# Refining a nanobody against a DUF2794 domain-containing protein

The site on this DUF2794 domain-containing protein from Alphaproteobacteria posed a mixed chemical problem. Its strands offered backbone groups for hydrogen bonding and nonpolar side chains to cover, but charged residues lay among and around them, and burying a charge without a partner is costly. Every structure and effect described here was predicted, and none was measured.

Target sequence: MAENTHRITPPEPRIAFHKTELQPILDVYGRLVMAGKARDYAIGMHKDVAIFAIFRRHAENPTWRIEKQPHLANMQGQYVVYGQAGQVLRRGRELAQVLRVFDRSRFRVIE

Starting nanobody: QVQLVESGGGLAKPGGSLRLSCVATGTKYKINDMGWYRQAPGKDRELVAEINSGGGANYADSVKGRFTISRDDAKNAVYLQMSDLKSEDTAVYYCNIATPFLFGRYSLPRHYWGQGTRVTVSS

A model of the two together, with the target as the first chain:
């Protein structure tokens, strides 16, 4: 009886990036920072989505968002990258393939 | 916009002390978590110490008992008092803070990083 009042664990599954998903996302983020394309990030887990948002210096809104949307896993794919205007840059079932939108040909060092 | 200004790095001898400071300006929101990370050459960035808004602090095992984190919410500042410095503490130290970022129906912690301050411990 008393032990239930100390364990408040409502059944509220949250979508998160698994460790094996987060590492390549952080590798991309690190490359963007080194290239001067990113400075800050926001990351969260929610009932329906996991979000990794990437910001340039002084930006109010993300330049890119990487999302995991499990309800689309067996459809167009659960991984997506959105651009600054909210447009889909790439979607797919394989995170590594979706993250290739950040391949080096899309970066410049800003001095 | 949010800016972090770090200071207090430099050269120290083994057994010496340094105090790192980080002041955040331009925040719209009360800062939730504040922390210090470090990155030594050839290594991944690692947590050194963090402090929540209630003053609860957490430390890496390698610095426990030697480093003390503190915060001053009136100045939006976080500090790292480093004592009994060792050569293994040589690294670039980065300030990190988190504030709410609201996006549609979602609230995410947005993490801001300083540019780093170098600490070198050598005999």
């Amino acid at each position: 009886m008393a032990e239930n009042t100390h364990r408040i664990t409502p059944p509220e599954p949250r979508i998160a990036f698994h460790k094996t998903e987060l590492q390549p996302i952080l590798d991309v983020y690190g490359r963007l920072v080194m290239a001067g394309k990113a400075r800050d990030y926001a990351i969260g887990m929610h009932k329906d989505v996991a979000i990794f948002a990437i910001f340039r210096r002084h930006a109010e809104n993300p330049t890119w968002r990487i999302e995991k949307q499990p309800h689309l896993a067996n459809m167009q794919g659960q991984y997506v990258v959105y651009g600054q205007a909210g447009q889909v840059l790439r979607r797919g079932r394989e995170l590594a393939q979706v993250l290739r939108v950040f391949d080096r040909s899309r970066f410049r060092v800003i001095e | 916009q949010v800016q972090l200004v770090e200071s207090g790095g430099g050269l120290a001898k083994p057994g010496g002390s340094l105090r790192l400071s980080c002041v955040a300006t331009g925040t719209k929101y009360k800062i939730n978590d504040m922390g210090w990370y470090r990155q030594a050459p050839g290594k991944d960035r690692e947590l050194v110490a963090e402090i929540n808004s209630g003053g609860g602090a957490n430390y890496a095992d390698s610095v426990k008992g030697r480093f003390t984190i503190s915060r001053d919410d009136a100045k939006n500042a976080v500090y790292l008092q480093m004592s009994d410095l060792k050569s293994e503490d040589t690294a670039v130290y980065y300030c990190n803070i988190a504030t709410p970022f609201l996006f549609g129906r979602y609230s995410l912690p947005r993490h801001y990083w300083g540019q780093g301050t170098r600490v070198t411990v050598s005999s």

Residues are numbered sequentially along each chain, not by an antibody scheme. The starting binder worked mainly through its CDR3 loop, where Pro109 and His111 paired with the backbone of target Ile43 and Tyr41. Each step made three swaps in the best design so far, all in the binder's CDR3 unless noted.

Step 1. If L108D+P109H+R110G were made, binding would probably be severely compromised, the model predicted, so the starting design stayed. Binder Leu108 had rested on target Ala42, His46 and Ile51, while Arg110 had formed a salt bridge with target Asp40 and lain against Phe55. The variant could not be placed reliably. Putting a carboxylate on a largely nonpolar patch while deleting a salt bridge was a plausible cause.

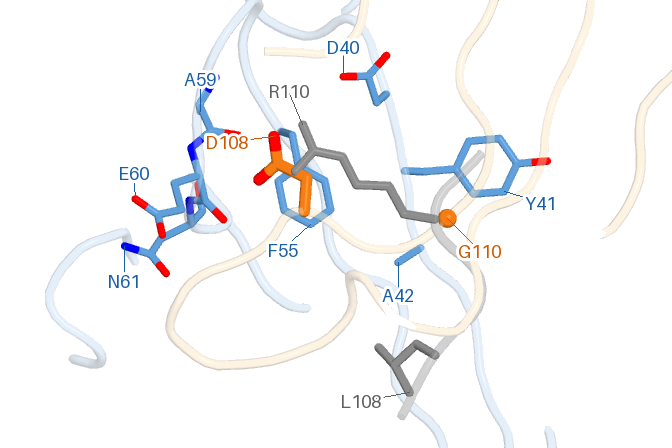
R110G and L108D laid onto the earlier pose, with old side chains gray, new ones orange, and target residues including Asp40, Ala42 and Phe55 blue. Here and below, any dashes link polar atoms that lie close in one sampled model; a bond that most other predictions lack is treated as absent in the text.

Step 2. For predicted binding, F103E+Y106Q+Y112R was detrimental and was dropped. Binder Phe103 had leaned on target Arg65, which Glu103 only grazed. Gln106 held target His46 but gave up the tyrosine's contacts with Asp48, Val49 and Ile51, while Arg112 stayed against Asp40. Binder Arg105 lost its salt bridge and Pro109 its backbone bond, losses that new framework contacts apparently did not repay.

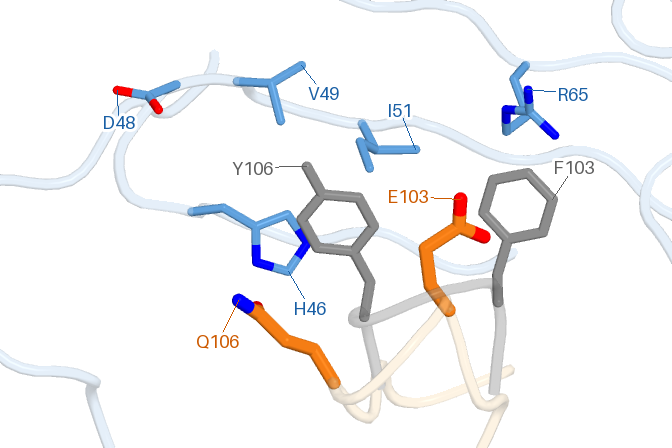
Y106Q and F103E with target His46, Asp48, Ile51 and Arg65.

Step 3. Per the model, Y106F+S107P+L108I probably lowered affinity sharply, and it was discarded. No dependable pose emerged. Phenylalanine lacks the hydroxyl suited to binder Tyr106's hydrogen bond with target Asp48, and proline and isoleucine both restrict the backbone, so the loop may have struggled to fit.

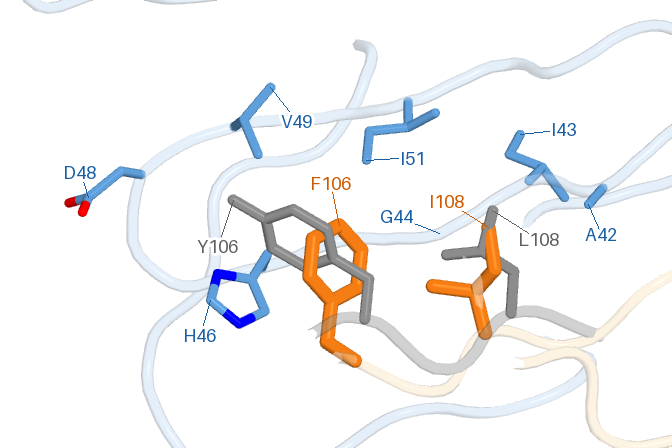
L108I and Y106F with target Ala42, His46, Asp48 and Ile51.

Step 4. F101Y+Y106R+S107L in the binder: predicted to bind far better than the start, it became the best design so far. Tyr101 kept the ring contact with target Phe55, shifted from Pro62 to Glu60, and hydrogen-bonded to the Glu60 backbone. Arg106 left target Val49 and Ile51 but stayed on His46, taking over the Asp48 salt bridge from binder Arg105. Leu107, like the serine, only brushed target His46. The new polar pairings plausibly drove the gain, though no swap was tested alone.

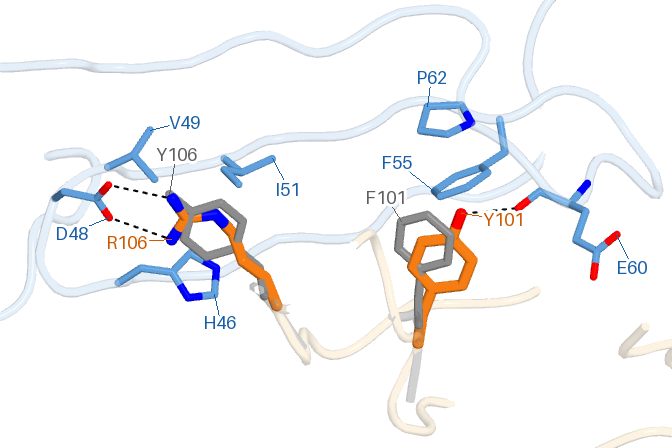
Y106R and F101Y with target His46, Asp48, Phe55 and Glu60.

Step 5. Predicted binding with N32L+N52T+H111F worsened, and the set was rejected. Neither binder Asn32 in CDR1 nor Asn52 in CDR2 had held a steady target contact, and of their replacements only Leu32 reached the target, skimming Arg7. Phe111 kept the histidine's backbone bond and packing with target Tyr41. Binder Arg110 and Trp113 lost packing on target Asp40 and Arg39, respectively, but the swapped residues' own contacts did not explain the decline.

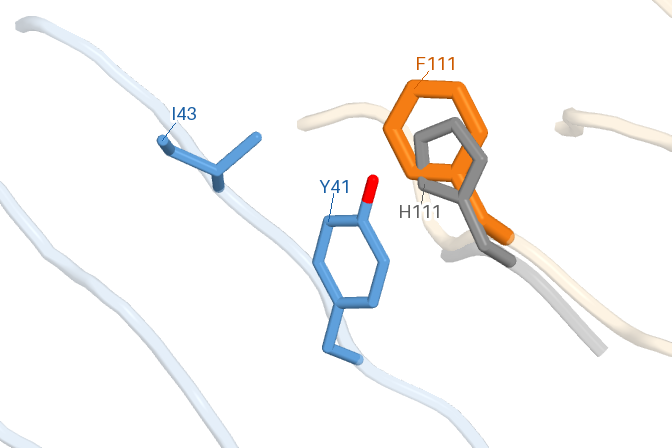
H111F with target Tyr41 and Ile43.

Step 6. Honestly, the R106I+P109A+Y112E mutant looked like a step backward in the prediction and was not kept. Ile106 lay on target His46 and Ile51 but could not pair with Asp48, and Glu112 brought a negative charge close to target Asp40. Ala109 preserved the backbone bond to target Ile43, whereas binder Trp113 lost its hold on Arg39 and Asp40. Poorer charge matching at both aspartates was a likely cost.

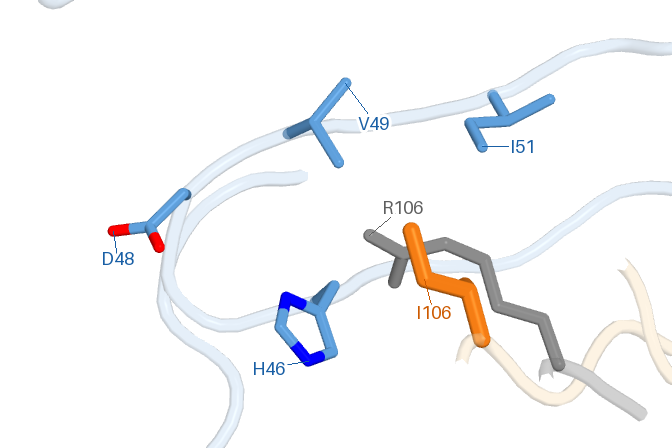
R106I with target His46, Asp48 and Ile51.

Step 7. If R106M+L107Q+Y112N were adopted, binding would be expected to suffer badly, so it was set aside. The model found no convincing placement. Methionine is long and flexible like arginine, but has no charge to offer target Asp48, and Asn112 removed the binder ring that had rested on target Asp40.

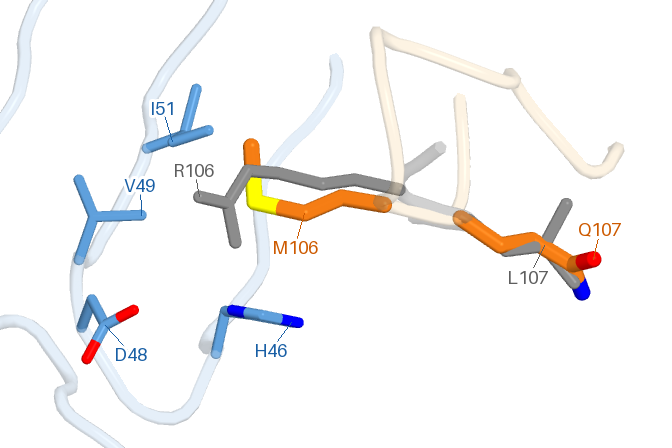
R106M and L107Q with target His46, Asp48 and Val49.

Step 8. For modelled binding, F103V+R106Q+L108A was strongly detrimental and went no further. Binder Phe103 had covered target Pro62 and Arg65, and Leu108 had spanned Ala42, Ile43, Gly44 and Ile51. The variant's pose was uncertain, but shrinking both side chains while neutralizing Arg106 probably left too little to hold the loop down.

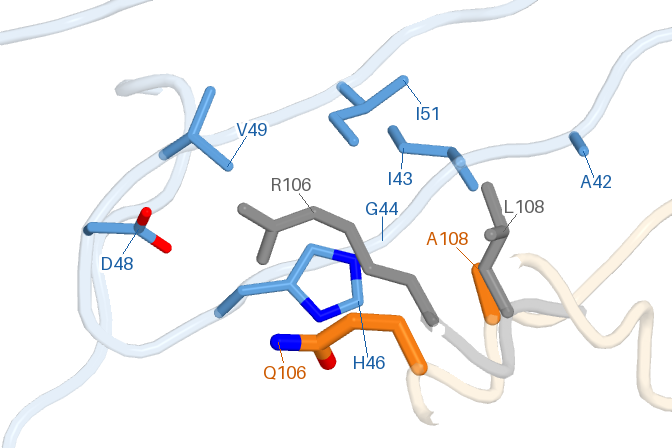
L108A and R106Q laid onto the earlier pose, with target Ala42, Gly44, Asp48 and Ile51.

Step 9. Per the model, Y101I+L108S+R110W probably cut affinity greatly, leaving the best design so far unchanged. With no trustworthy pose, only the old contacts offered clues. Tryptophan could not reproduce binder Arg110's salt bridge with target Asp40, isoleucine lacked Tyr101's hydroxyl, and serine was small and polar for the patch under Leu108.

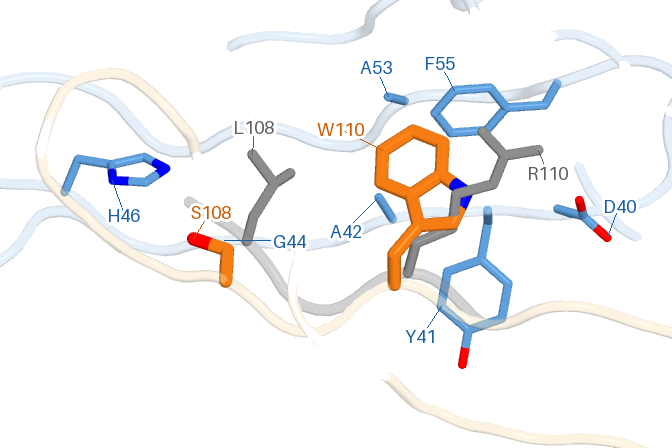
R110W and L108S laid onto the earlier pose, with target Asp40, Ala42 and Phe55.

Step 10. R106P+L108I+Y112W in the binder: likely far poorer in computed binding than the best design so far, it was dropped. The complex was not resolved with confidence. Proline removed the charge facing target Asp48 and may have distorted the loop, while the other swaps reshaped side chains that had fitted against target Ile51 and Asp40.

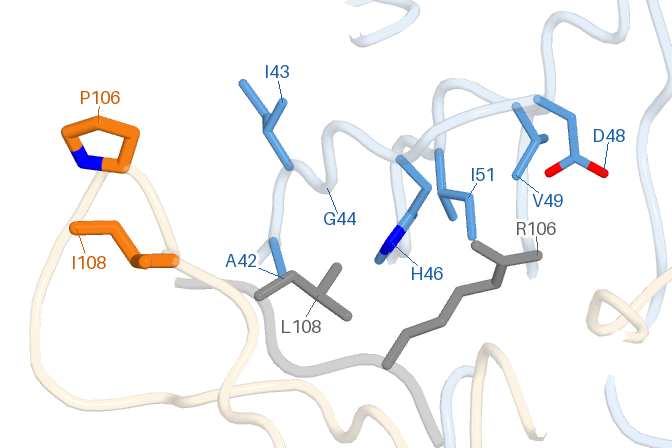
L108I and R106P with target Ala42, His46, Asp48 and Ile51.

Step 11. Computed binding with Y101F+R106Y+L107K worsened greatly, and the variant was rejected. Binder positions 101 and 106 returned to their starting residues and much the same contacts, while Lys107 hardly met target His46. The hydrogen bond to the target Glu60 backbone vanished, and the Asp48 salt bridge passed back to binder Arg105. This supported the idea that Tyr101, Arg106 or both mattered in step 4, without excluding a role for Leu107.

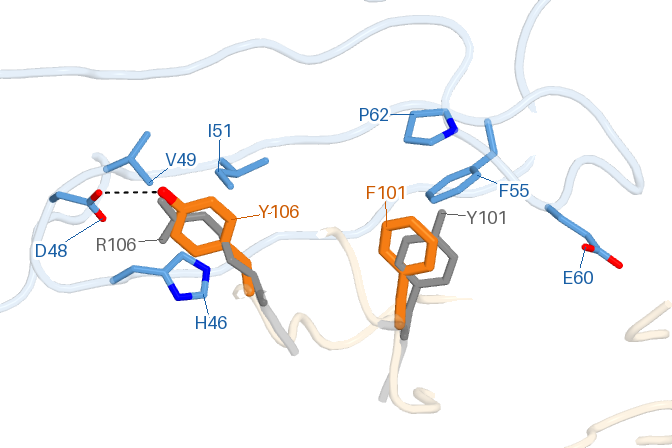
R106Y and Y101F with target Asp48, Phe55, Glu60 and Pro62.

Step 12. Frankly, the F103I+L108Y+Y112T mutant looked like a large predicted setback and was abandoned. It had no reliable pose. Binder Leu108 had sat close against the target strand around Gly44, where tyrosine may have been too bulky, and the rings that had met target Pro62, Arg65 and Asp40 were removed at the same time.

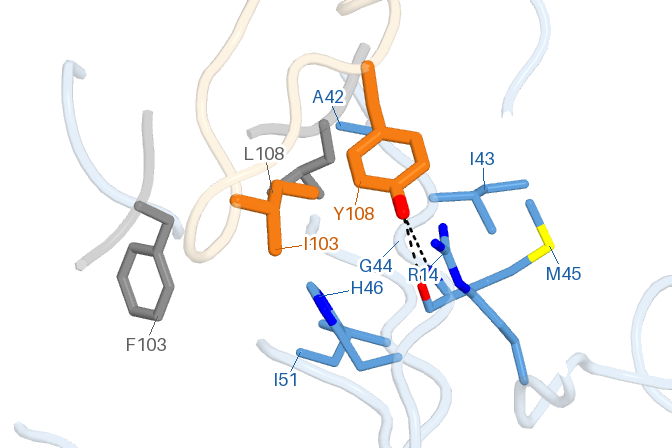
L108Y and F103I with target Ala42, Gly44, His46 and Ile51.

Step 13. If F103L+R106Y+L107G were made, modelled binding would probably be much weaker, so it was not carried forward. Leu103 retained target Pro62 and Arg65 and added Ile51. Tyr106 packed broadly but offered target Asp48 a hydrogen bond in place of a salt bridge, and Gly107 still only skimmed His46. The lost charge or a floppier loop may have outweighed the added packing.

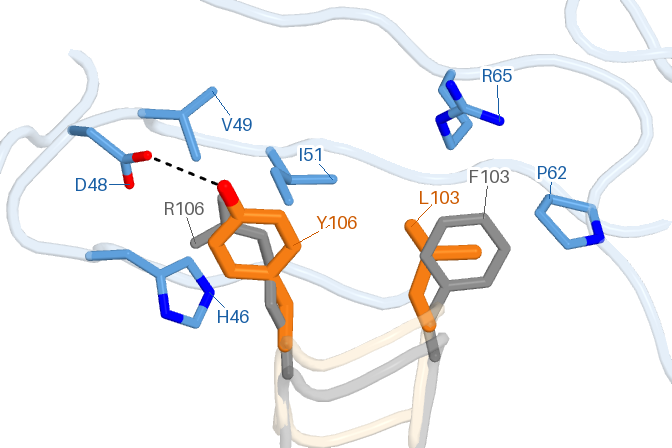
R106Y and F103L with target Asp48, Ile51, Pro62 and Arg65.

Step 14. For predicted binding, R106Y+R110H+Y112N was highly detrimental and was discarded. The model could not settle on a pose. The binder arginines that had paired with target Asp48 and Asp40 were both gone, and histidine, shorter and mostly neutral, was probably a poor substitute at position 110.

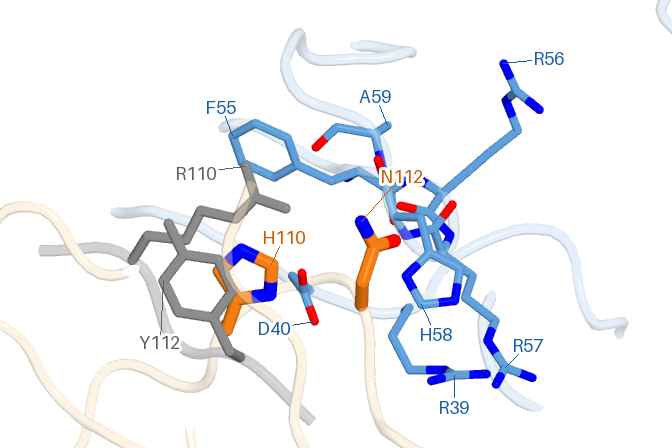
R110H and Y112N laid onto the earlier pose, with target Asp40, Phe55 and Ala59.

Step 15. Per the model, F103L+P109I+H111F probably boosted affinity, and it became the best design so far. Leu103 kept target Pro62 but released Arg65. Ile109 and Phe111 preserved the backbone bonds to target Ile43 and Tyr41, with Phe111 still lying against Tyr41, and binder Arg106 gained contact with target Val49. Isoleucine suits an extended strand better than proline, which may have steadied the pairing. F103L and H111F had each appeared in a losing set, a reminder that a combined result does not judge each member.

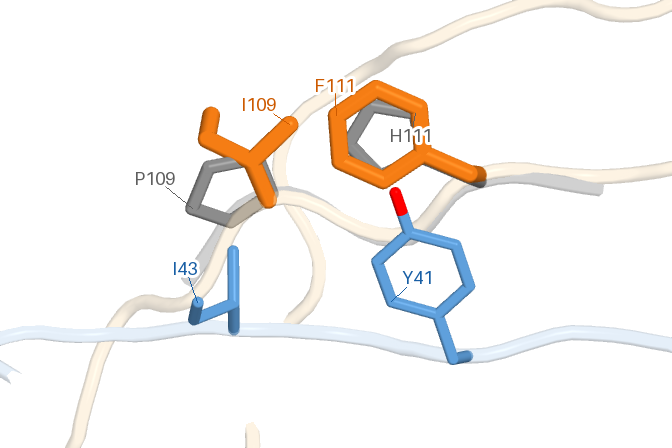
H111F and P109I with target Tyr41 and Ile43.

Step 16. L108I+I109L+F111L in the binder: predicted to bind less well than the best design so far, it was not kept. Ile108 retained target Ala42, Gly44 and Ile51 but lost Ile43. Both backbone bonds survived, and Leu111 still touched target Tyr41. Since all three positions stayed nonpolar, the cost probably lay in shape, through altered branching or the missing ring.

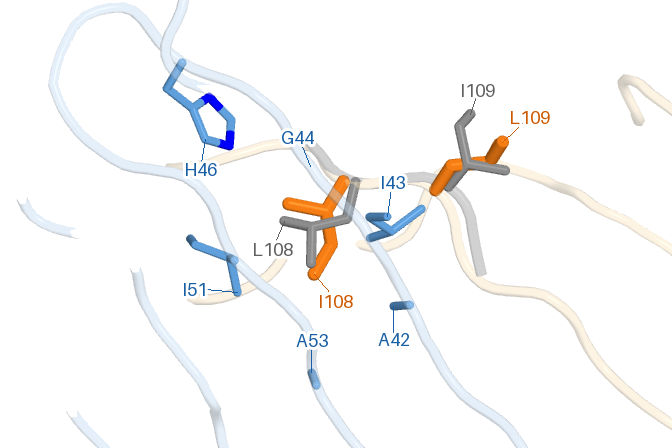
L108I and I109L with target Ala42, Ile43, Gly44 and Ile51.

Step 17. Modelled binding with Y101L+R110V+Y112R worsened steeply, and the set was dropped. Leu101 stayed on target Phe55 without bonding to the Glu60 backbone. Val110 reached only target Ala42, surrendering the arginine's contacts with Asp40, Phe55 and Ala59. Binder Arg112 formed its own salt bridge with Asp40, which suggested that pairing this charge was not enough to replace the lost packing and hydrogen bonds.

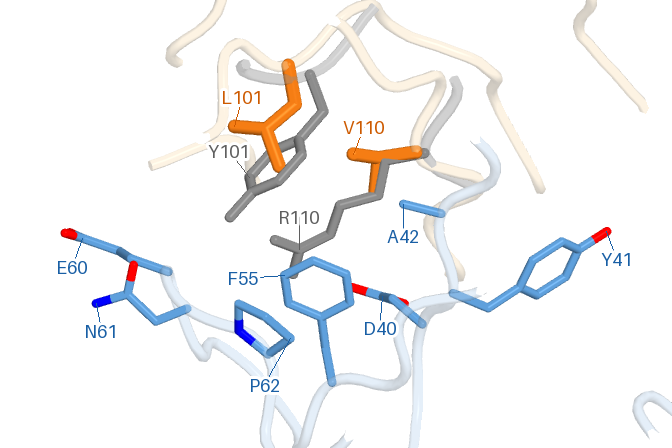
R110V and Y101L with target Asp40, Ala42, Phe55 and Glu60.

Step 18. Honestly, the L108W+R110L+Y112N mutant looked like a long step backward in the model and was rejected. No credible pose was found. Tryptophan may have overfilled binder Leu108's place beside target Gly44, while Leu110 offered no polar side-chain group to target Asp40 or Ala59.

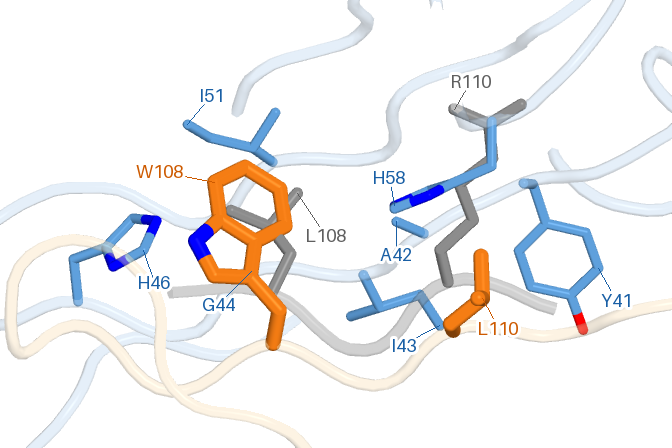
L108W and R110L with target Ala42, Gly44 and Ile51.

Step 19. If L107F+L108E+R110H were made, predicted binding would probably be severely compromised, so the best design so far stood. The placement was again uncertain. Binder Leu107 had made little contact, so the likelier causes echoed step 1: an acid facing target Ala42 and Ile51, and the loss of the arginine paired with Asp40.

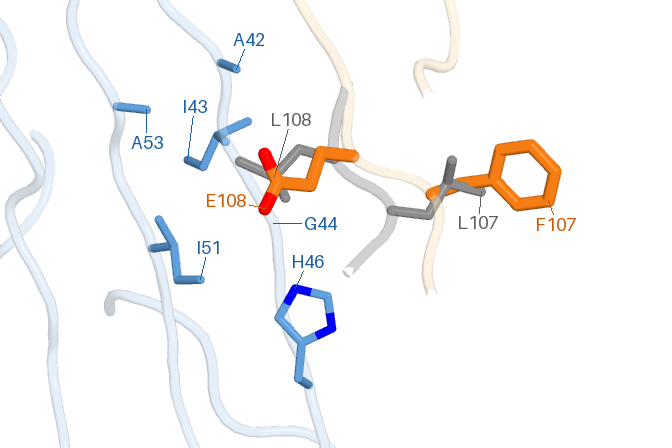
L107F and L108E laid onto the earlier pose, with target Ala42, His46 and Ile51.

The overall best design came from step 15 and included the swaps of step 4, giving F101Y+F103L+Y106R+S107L+P109I+H111F. It was predicted to bind far better than the start, with a confidently modelled interface.

Final nanobody: QVQLVESGGGLAKPGGSLRLSCVATGTKYKINDMGWYRQAPGKDRELVAEINSGGGANYADSVKGRFTISRDDAKNAVYLQMSDLKSEDTAVYYCNIATPYLLGRRLLIRFYWGQGTRVTVSS

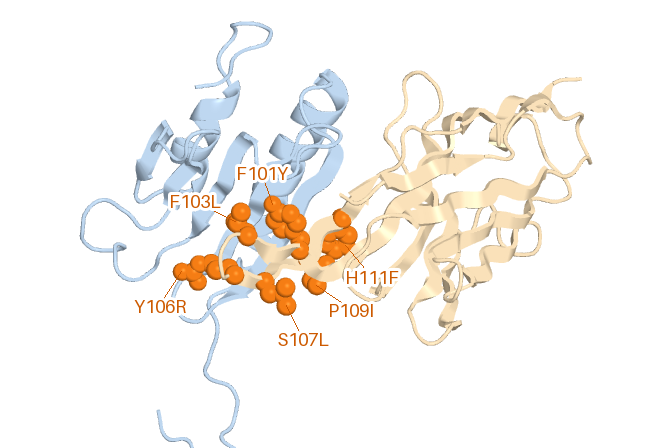
The final complex, with the target pale blue, the binder pale orange and the side chains that differ from the start as orange spheres.

The predictions favored a CDR3 that paired with the target's strand and met both flanking aspartates with arginine. Binder Arg110 joined target Asp40, Ala42, Phe55 and the Ala59 backbone, while Arg106 paired with Asp48 and lay on His46 and Val49. Between them, binder Leu108 fitted the patch formed by target Ala42 through Gly44 and Ile51. Every set that replaced one of these three residues fared worse, although no swap was tested alone.

Around that core, the favored binder had Tyr101, with a ring for target Phe55 and a hydroxyl for the Glu60 backbone, and a nonpolar residue at 103 for target Pro62. Strand-friendly Ile109 and aromatic Phe111 maintained the backbone pairing, while Tyr112 and framework Trp113 rested on target Asp40 and Arg39. The predictions argued against sets that shrank, enlarged, rebranched or charged Leu108, removed either arginine, replaced Tyr112, or put proline at binder position 106 or 107.